Engineer: The target is a cyclase from Flavobacteriales.

Target sequence: MSYKISREILLKAPREKVWKTYRDYLPELAKTMKTVDKIEVVKREKVENGFRIKNKWKISGGLPNSIQKIAPARLLSYYDNAFWDESRWVCDFVEKPIDDNGVYKCVGQNIFEEIDNNTRLIISFELIIYPEKIPAVPGFLKRALVSKIEKIISKEVVKNLASTAKHVEEFIHTKE

Starting minibinder sequence: NIYLDMIKEVNIQAGEVLAALAENEARGISDDDPSNKALDKRLLELVVLYMALEEMYEEQKARQ

Predicted structure:
Amino acid sequence: MSYKISREILLKAPREKVWKTYRDYLPELAKTMKTVDKIEVVKREKVENGFRIKNKWKISGGLPNSIQKIAPARLLSYYDNAFWDESRWVCDFVEKPIDDNGVYKCVGQNIFEEIDNNTRLIISFELIIYPEKIPAVPGFLKRALVSKIEKIISKEVVKNLASTAKHVEEFIHTKE
Amino acid sequence: NIYLDMIKEVNIQAGEVLAALAENEARGISDDDPSNKALDKRLLELVVLYMALEEMYEEQKARQ
């Protein structure tokens, strides 16, 4: 079972500037984002139509401090594998747990459309949780719990992606 | 085993949160209502706690 979500955001900055800032400045942007501890570029590869970039995200937001203190590192970090396709102005991404245990996968894309001197960013993704990879979940709760968690997490992820895009806009405006 | 006992309690509380969310839905309460947002946040906290406890239990078992 999975949950699909989509959201549209208008950014008041030219498309190429938004694209390059989002693609290249995530580690610096992370310093201003309260829900993100850091973003590290693990690998960056120039390819025919753009870039393949693997980032490691470490998050700090959305959890009470007491729970965050005990959360295993694998729950607070994930890899983001992205293909920034300049032929389409689309970033295709796959996010997975850093320990590659297969408990979840997020597959999506960011579409960058030019509207005059502004950018329309269309965020869409599908979150997939694999309940068979989560031991000791009671059978009567498994389907309802997974479905509800997919919905709750997806709503938070889209908020975080929208917030990231907003920080990109702000970054551009302060660097003028 | 303390971790298994805590996991059992977390599962009970998660079931209670799910029931409360279902009751709000039946009453037509909006997803944006503060009570639903608090319940959603609580459910997420319970899931994170569950996964942390599972990891602690597995680590304890591996040391034996």

Analyst: Every structure and binding outcome discussed here is a computational prediction rather than a measurement.

Engineer: What happens with Ala52 to Glu and Glu55 to Trp, in the binder's second helix?

Analyst: The design ranks worse. Neither it nor the start has a reliable placement on the target, so contacts cannot explain why. The start remains the working design.

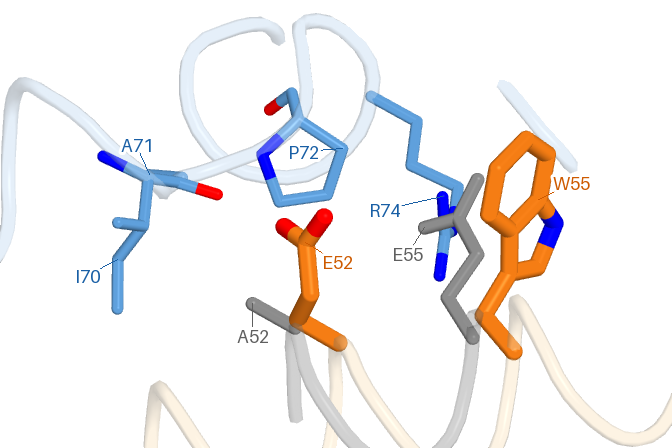
Ala52 to Glu and Glu55 to Trp near target Pro72 and Arg74, with old side chains gray, new ones orange and target residues blue. These views use one predicted model apiece and draw its polar contacts as dashes; the text follows the consensus of the predictions, so the two can differ.

Engineer: And Asn11 to Phe in the first helix, with Met51 to Glu in the second?

Analyst: That is a predicted loss. The binder still has no dependable position to interpret, and neither replacement is kept.

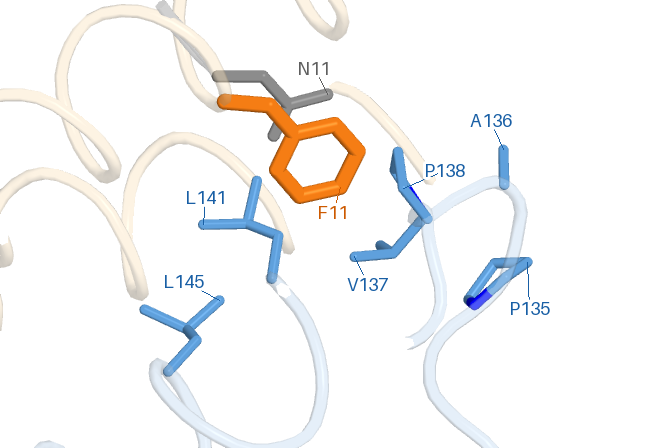
Asn11 to Phe near target Ala136, Val137 and Leu141.

Engineer: What about Met51 to Phe alone?

Analyst: It ranks far better and becomes the working design. The binder now settles into a defined position, with Phe51 against target Leu75, Val103 and Ile134. A rigid aromatic ring probably fills this hydrophobic patch better than flexible methionine.

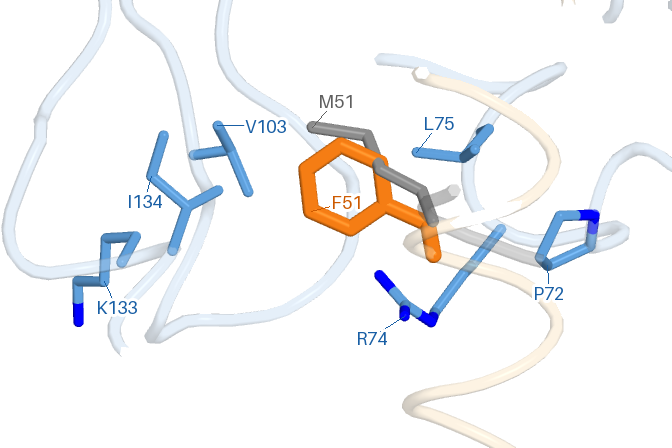
Met51 to Phe near target Leu75, Val103 and Ile134.

Engineer: From there, how do Asp31 to Glu in the loop and Tyr50 to His in the second helix fare?

Analyst: They are expected to hurt, so neither stays. Glu31 retains the salt bridges to target Lys151 and Lys155. Tyr50 lies against target Ile134, Ala136 and Val137 and hydrogen-bonds to the Ala136 backbone, whereas histidine packs only against Ala136 and bonds to the Pro135 backbone. Reduced hydrophobic coverage here may contribute, despite new contacts elsewhere.

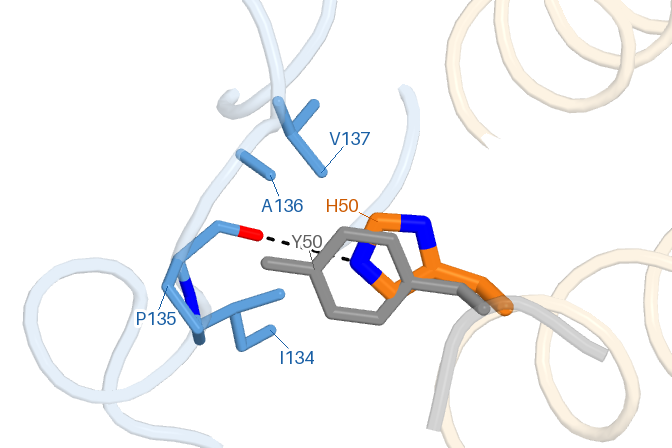
Tyr50 to His beside target Ile134 through Val137.

Engineer: Suppose we take Leu18 to Phe and Lys41 to Phe, one in each helix?

Analyst: The predicted loss is large. In the working design, Leu18 nestles among target Leu141, Ala144, Leu145 and Lys148, and Lys41 touches target Pro64. With both rings, the binder has no reliable placement. Crowding is plausible at either site.

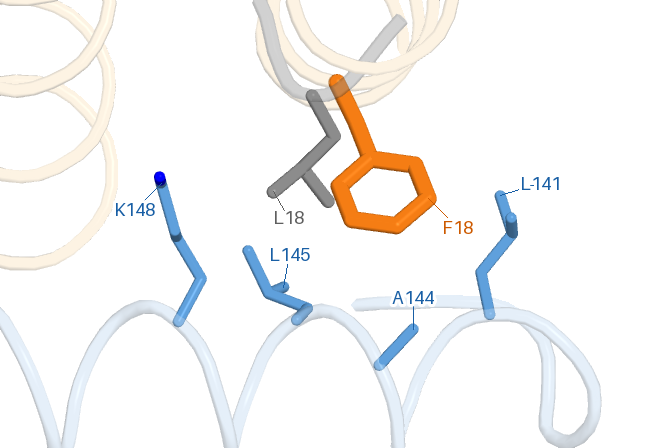
Leu18 to Phe near target Leu141, Ala144, Leu145 and Lys148.

Engineer: How about Leu44 to Val with Glu45 to Gln, in the second helix?

Analyst: That design ranks far worse, and its position is uncertain. Leu44 normally meets target Ile152 and Ile153, while Glu45 hydrogen-bonds to target Ser66 and touches Ile67. Valine may be too short for the isoleucine pair, though removing the neighboring charge could also matter.

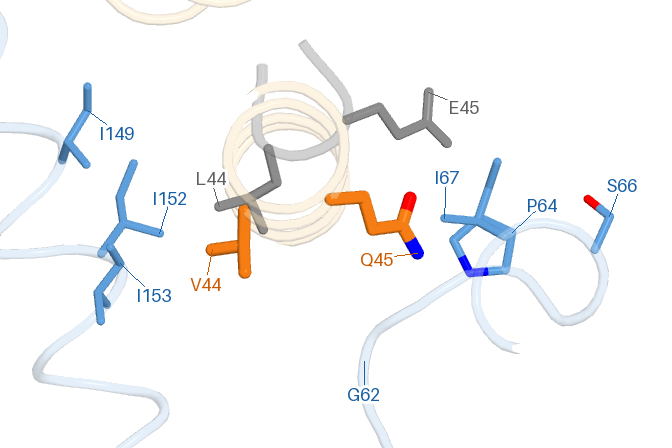
Leu44 to Val and Glu45 to Gln near target Ser66, Ile67, Ile152 and Ile153.

Engineer: On the same helix, what do Asp40 to Trp and Glu45 to Leu do?

Analyst: They are predicted to destabilize the complex severely, leaving no trustworthy arrangement. Asp40 touches target Ile152 and forms a salt bridge with Lys148. Tryptophan cannot make that bridge, nor can leucine's side chain hydrogen-bond to target Ser66, so either could be responsible.

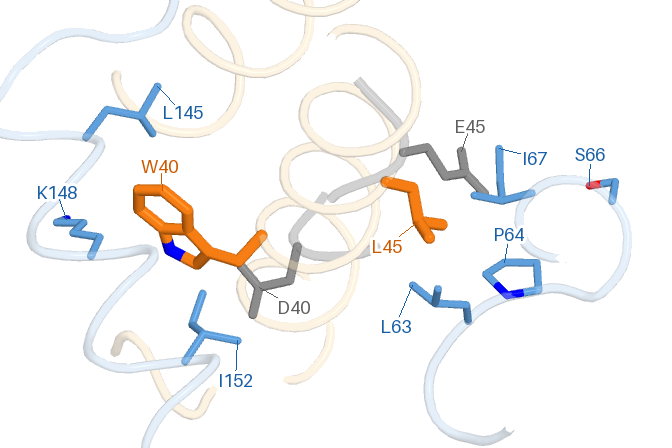
Asp40 to Trp and Glu45 to Leu near target Ser66, Lys148 and Ile152.

Engineer: And Glu45 to Met with Tyr50 to Asn?

Analyst: By the model, this design is far less likely to bind. Its placement is unresolved, but methionine cannot reproduce the hydrogen bond to target Ser66, and asparagine lacks the ring that covers target Ile134 and Val137. Both may contribute.

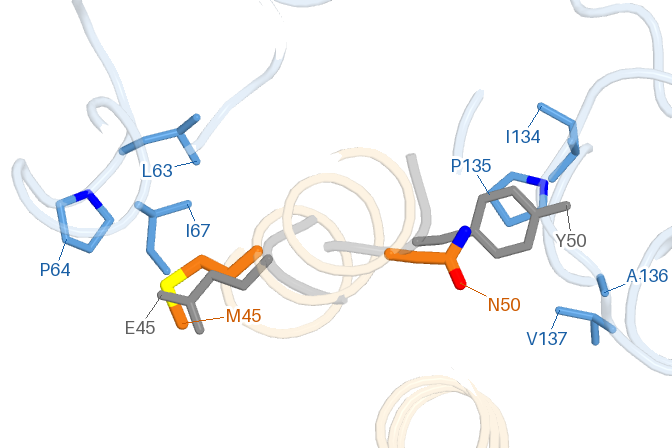
Glu45 to Met and Tyr50 to Asn near target Ile67, Ile134 and Val137.

Engineer: What comes of Lys41 to Phe with Glu55 to Asp?

Analyst: A large predicted loss, which the contacts explain poorly. Phe41 keeps target Pro64 and adds Ile67, and Asp55 preserves the salt bridge to target Arg74. Farther off, binder Asn11 loses touch with target Pro138.

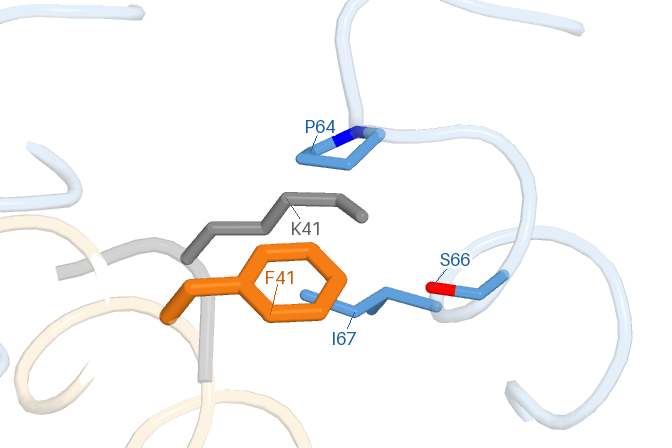
Lys41 to Phe near target Pro64, Ser66 and Ile67.

Engineer: What does Asp31 to Glu do by itself?

Analyst: It ranks worse. Both acids pair with target Lys151 and Lys155, so the shorter one may simply fit with less strain or flexibility. This also means the earlier loss cannot be pinned on binder His50.

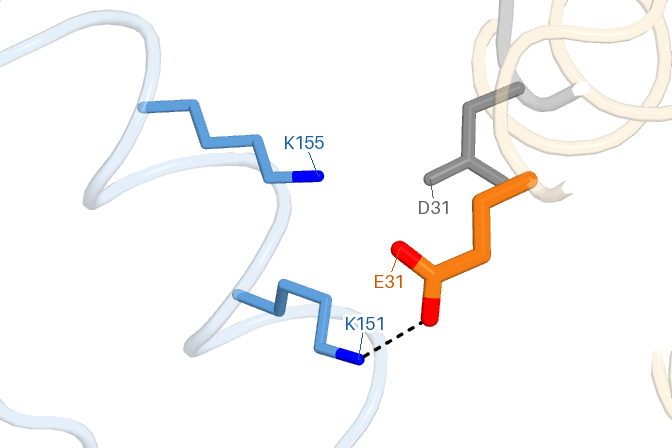
Asp31 to Glu near target Lys151 and Lys155.

Engineer: And Asn11 to Gln?

Analyst: That is expected to hurt badly. Asn11 hydrogen-bonds to the backbone of target Ala136 and touches Val137, Pro138 and Leu141. Glutamine instead bonds to the target's Pro135 backbone and rests on Ala136. Binder Tyr50 also loses its hydrogen bond and its contact with target Ile134, suggesting that one extra methylene disturbs the neighboring fit.

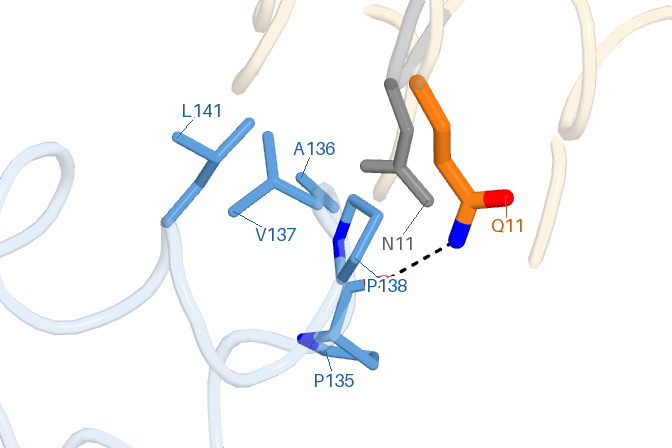
Asn11 to Gln near target Pro135 through Pro138 and Leu141.

Engineer: How does Leu21 to Ser, in the first helix, do alongside Glu55 to Asp?

Analyst: It is a predicted gain, and both join Phe51 in the working design. Serine only grazes target Lys148, where leucine packs against it, and Asp55 still pairs with target Arg74. Binder Val48 gains target Leu75 and binder Phe51 gains target Pro72, while some nearby contacts drop away. The second helix may sit better, but neither replacement earns the credit alone.

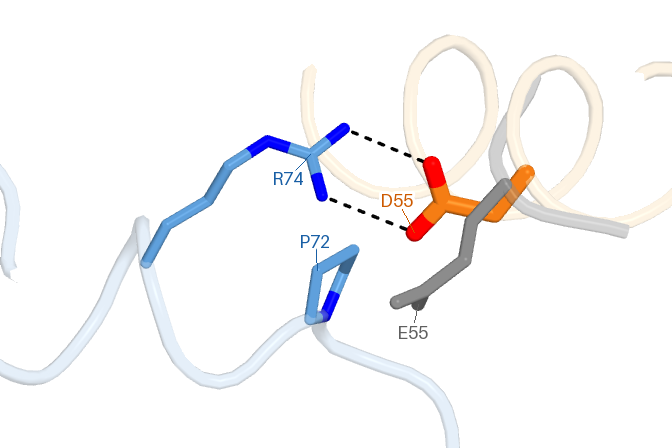
Glu55 to Asp near target Pro72 and Arg74.

Engineer: On that background, what about Leu44 to His and Tyr50 to Met?

Analyst: The design ranks far worse. His44 keeps target Ile153 but trades Ile152 for Leu63. Met50 reaches target Pro135, Val137 and Leu145 without tyrosine's backbone hydrogen bond. That missing bond, or polar histidine among hydrophobic neighbors, may outweigh the packing gained elsewhere.

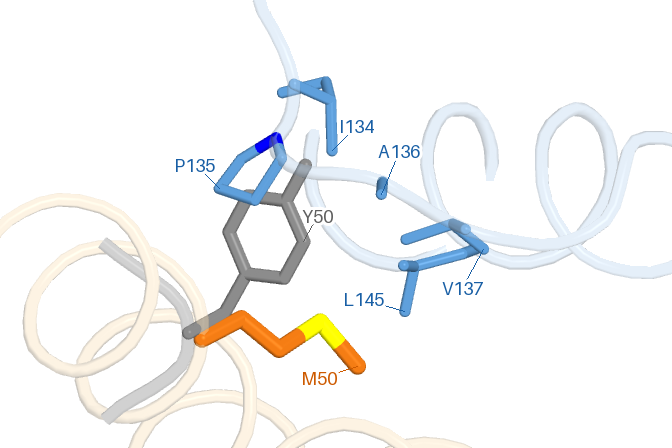
Tyr50 to Met near target Pro135, Val137 and Leu145.

Engineer: And Ser21 to Gln with Tyr50 to Phe?

Analyst: Together they are predicted to destabilize the complex. Gln21 makes fuller contact with target Lys148, while binder Asp40 loses its salt bridge to that lysine. Phe50, lacking the hydroxyl, loses the bond to target Ala136, and it no longer touches Ile134. Either lost polar interaction could matter.

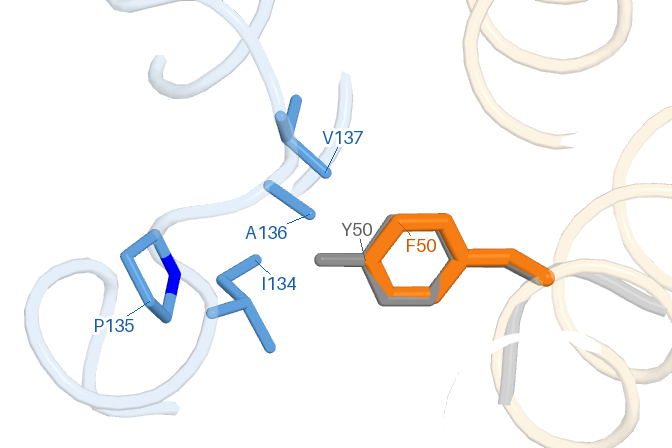
Tyr50 to Phe beside target Ile134 through Val137.

Engineer: What follows from Asp40 to Arg and Leu44 to Phe?

Analyst: Binding becomes far less likely, by the model, and the binder sits differently. Arg40 pairs with target Asp99, and Phe44 meets target Val103, Tyr104, Ile129 and Ile134. Repulsion from target Lys148, or extra bulk at Ile152 and Ile153, may disfavor the previous arrangement.

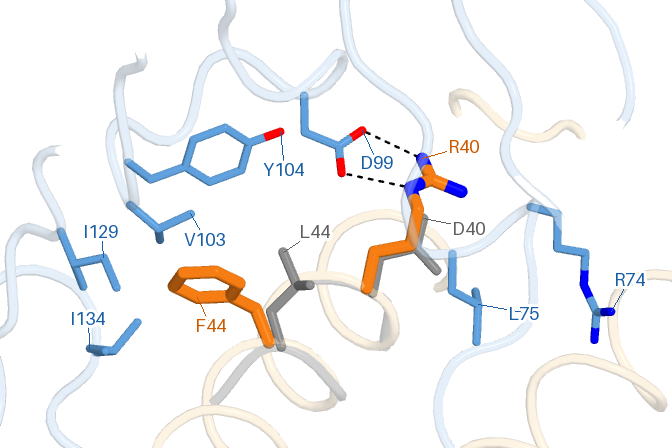
Asp40 to Arg and Leu44 to Phe near target Asp99, Val103 and Tyr104, with the old binder overlaid on the new pose.

Engineer: What about Phe51 to Tyr?

Analyst: It brings a large predicted loss. Phe51 contacts target Pro72, Leu75, Val103 and Ile134, but tyrosine retains only Leu75. The patch probably accommodates a hydroxyl poorly, since burying one without a hydrogen-bond partner is costly.

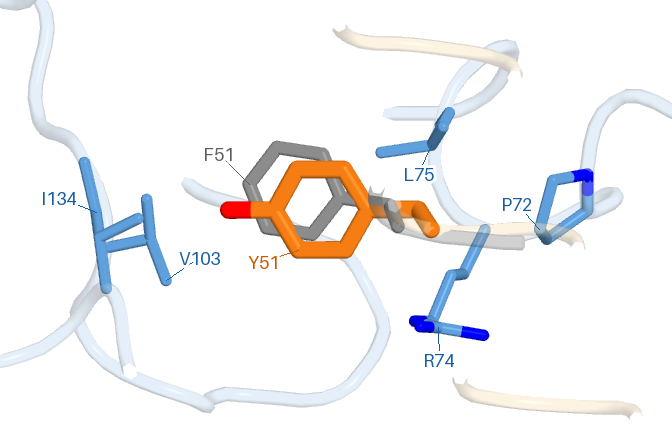
Phe51 to Tyr near target Pro72, Leu75, Val103 and Ile134.

Engineer: And Ala52 to Lys with Glu54 to Trp, farther along the second helix?

Analyst: The pair is expected to help, and both enter the working design. Lys52 keeps alanine's contact with target Ile70 and adds Pro72. Glu54 only brushes target Arg74 and Pro135, whereas tryptophan lies against Pro135 and Ala136. Binder Tyr50 shifts its hydrogen bond to the target's Pro135 backbone, and binder Phe51 leaves target Ile134. Broader nonpolar coverage may explain the joint gain.

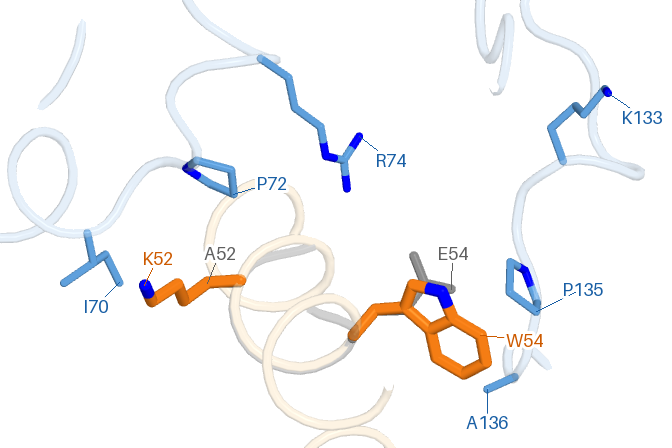
Ala52 to Lys and Glu54 to Trp near target Ile70, Pro72, Pro135 and Ala136.

Engineer: How do Asp40 to Val and Leu43 to Val, a helical turn apart, compare?

Analyst: They rank worse. Val40 still touches target Ile152 but cannot form the bridge to Lys148. Leu43 spans target Leu145, Lys148 and Ile149, while valine reaches only Ile149. Lost charge pairing and shorter reach are both plausible causes.

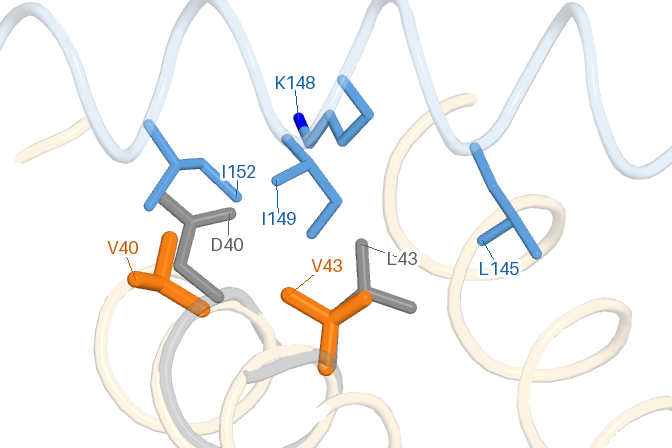
Asp40 to Val and Leu43 to Val near target Leu145, Lys148, Ile149 and Ile152.

Engineer: What about Glu45 to Arg with Phe51 to Trp?

Analyst: The ranking is essentially unchanged, so the working design stays. Arg45 keeps target Ile67 but loses Pro64. Trp51 retains target Leu75 and Val103 and adds Pro72, Ile134 and Pro135. The replacements may offset each other, or both may be nearly neutral.

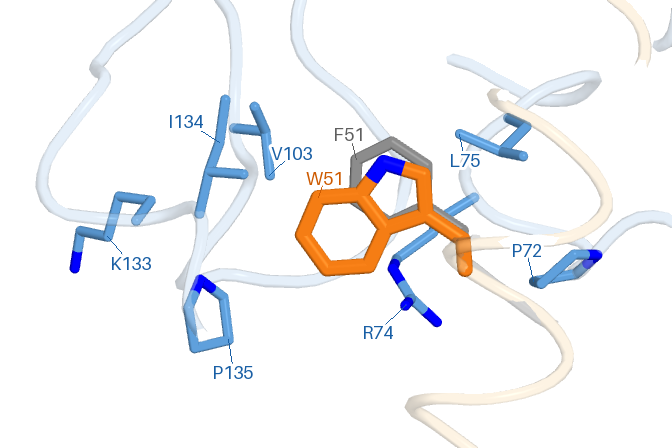
Phe51 to Trp near target Pro72, Leu75, Val103, Ile134 and Pro135.

Engineer: Which design is best overall?

Analyst: The one carrying Leu21 to Ser, Met51 to Phe, Ala52 to Lys, Glu54 to Trp and Glu55 to Asp. It ranks far better than the start and has a confidently predicted interface.

Final sequence: NIYLDMIKEVNIQAGEVLAASAENEARGISDDDPSNKALDKRLLELVVLYFKLWDMYEEQKARQ

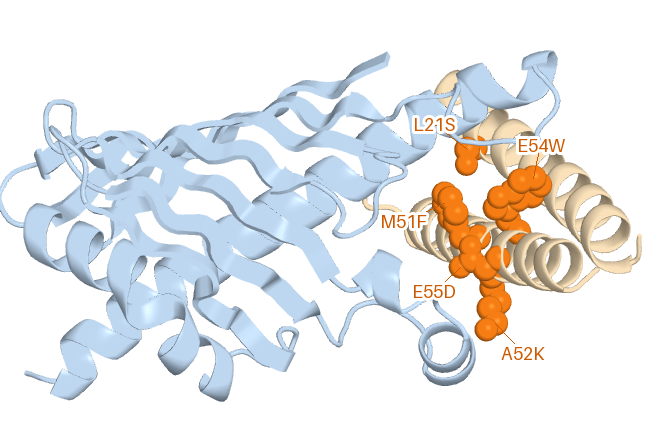
The final complex, with the target pale blue, the binder pale orange and side chains that differ from the start as orange spheres.

Engineer: So what does this target want from a binder?

Analyst: The predictions favor a hydrophobic face with precisely placed polar groups. The clearest preference is for Phe at binder position 51, against target Leu75 and Val103. Trp appears tolerated there, at least alongside Arg45. Binder Leu18, Leu43, Leu44 and Val47 cover the target helix from Ala144 to Ile153, while binder Val48 meets target Ile67 and Ala71. Binder Lys52 and Trp54, favored as a pair, extend the packing.

Binder Asn11 and Tyr50 supply hydrogen bonds to the target's loop backbone at Ala136 and Pro135. Acids meet the target's positive charges: binder Asp31 with Lys151 and Lys155, binder Asp40 with Lys148, and binder Asp55 with Arg74.

The predictions argue most directly against Met or Tyr at binder position 51, Gln at 11 and Glu at 31. Less certainly, because the evidence comes from paired replacements, they disfavor changing the leucines at 18, 43 and 44, placing Phe at 41, removing the acid at 40, or giving up Tyr50.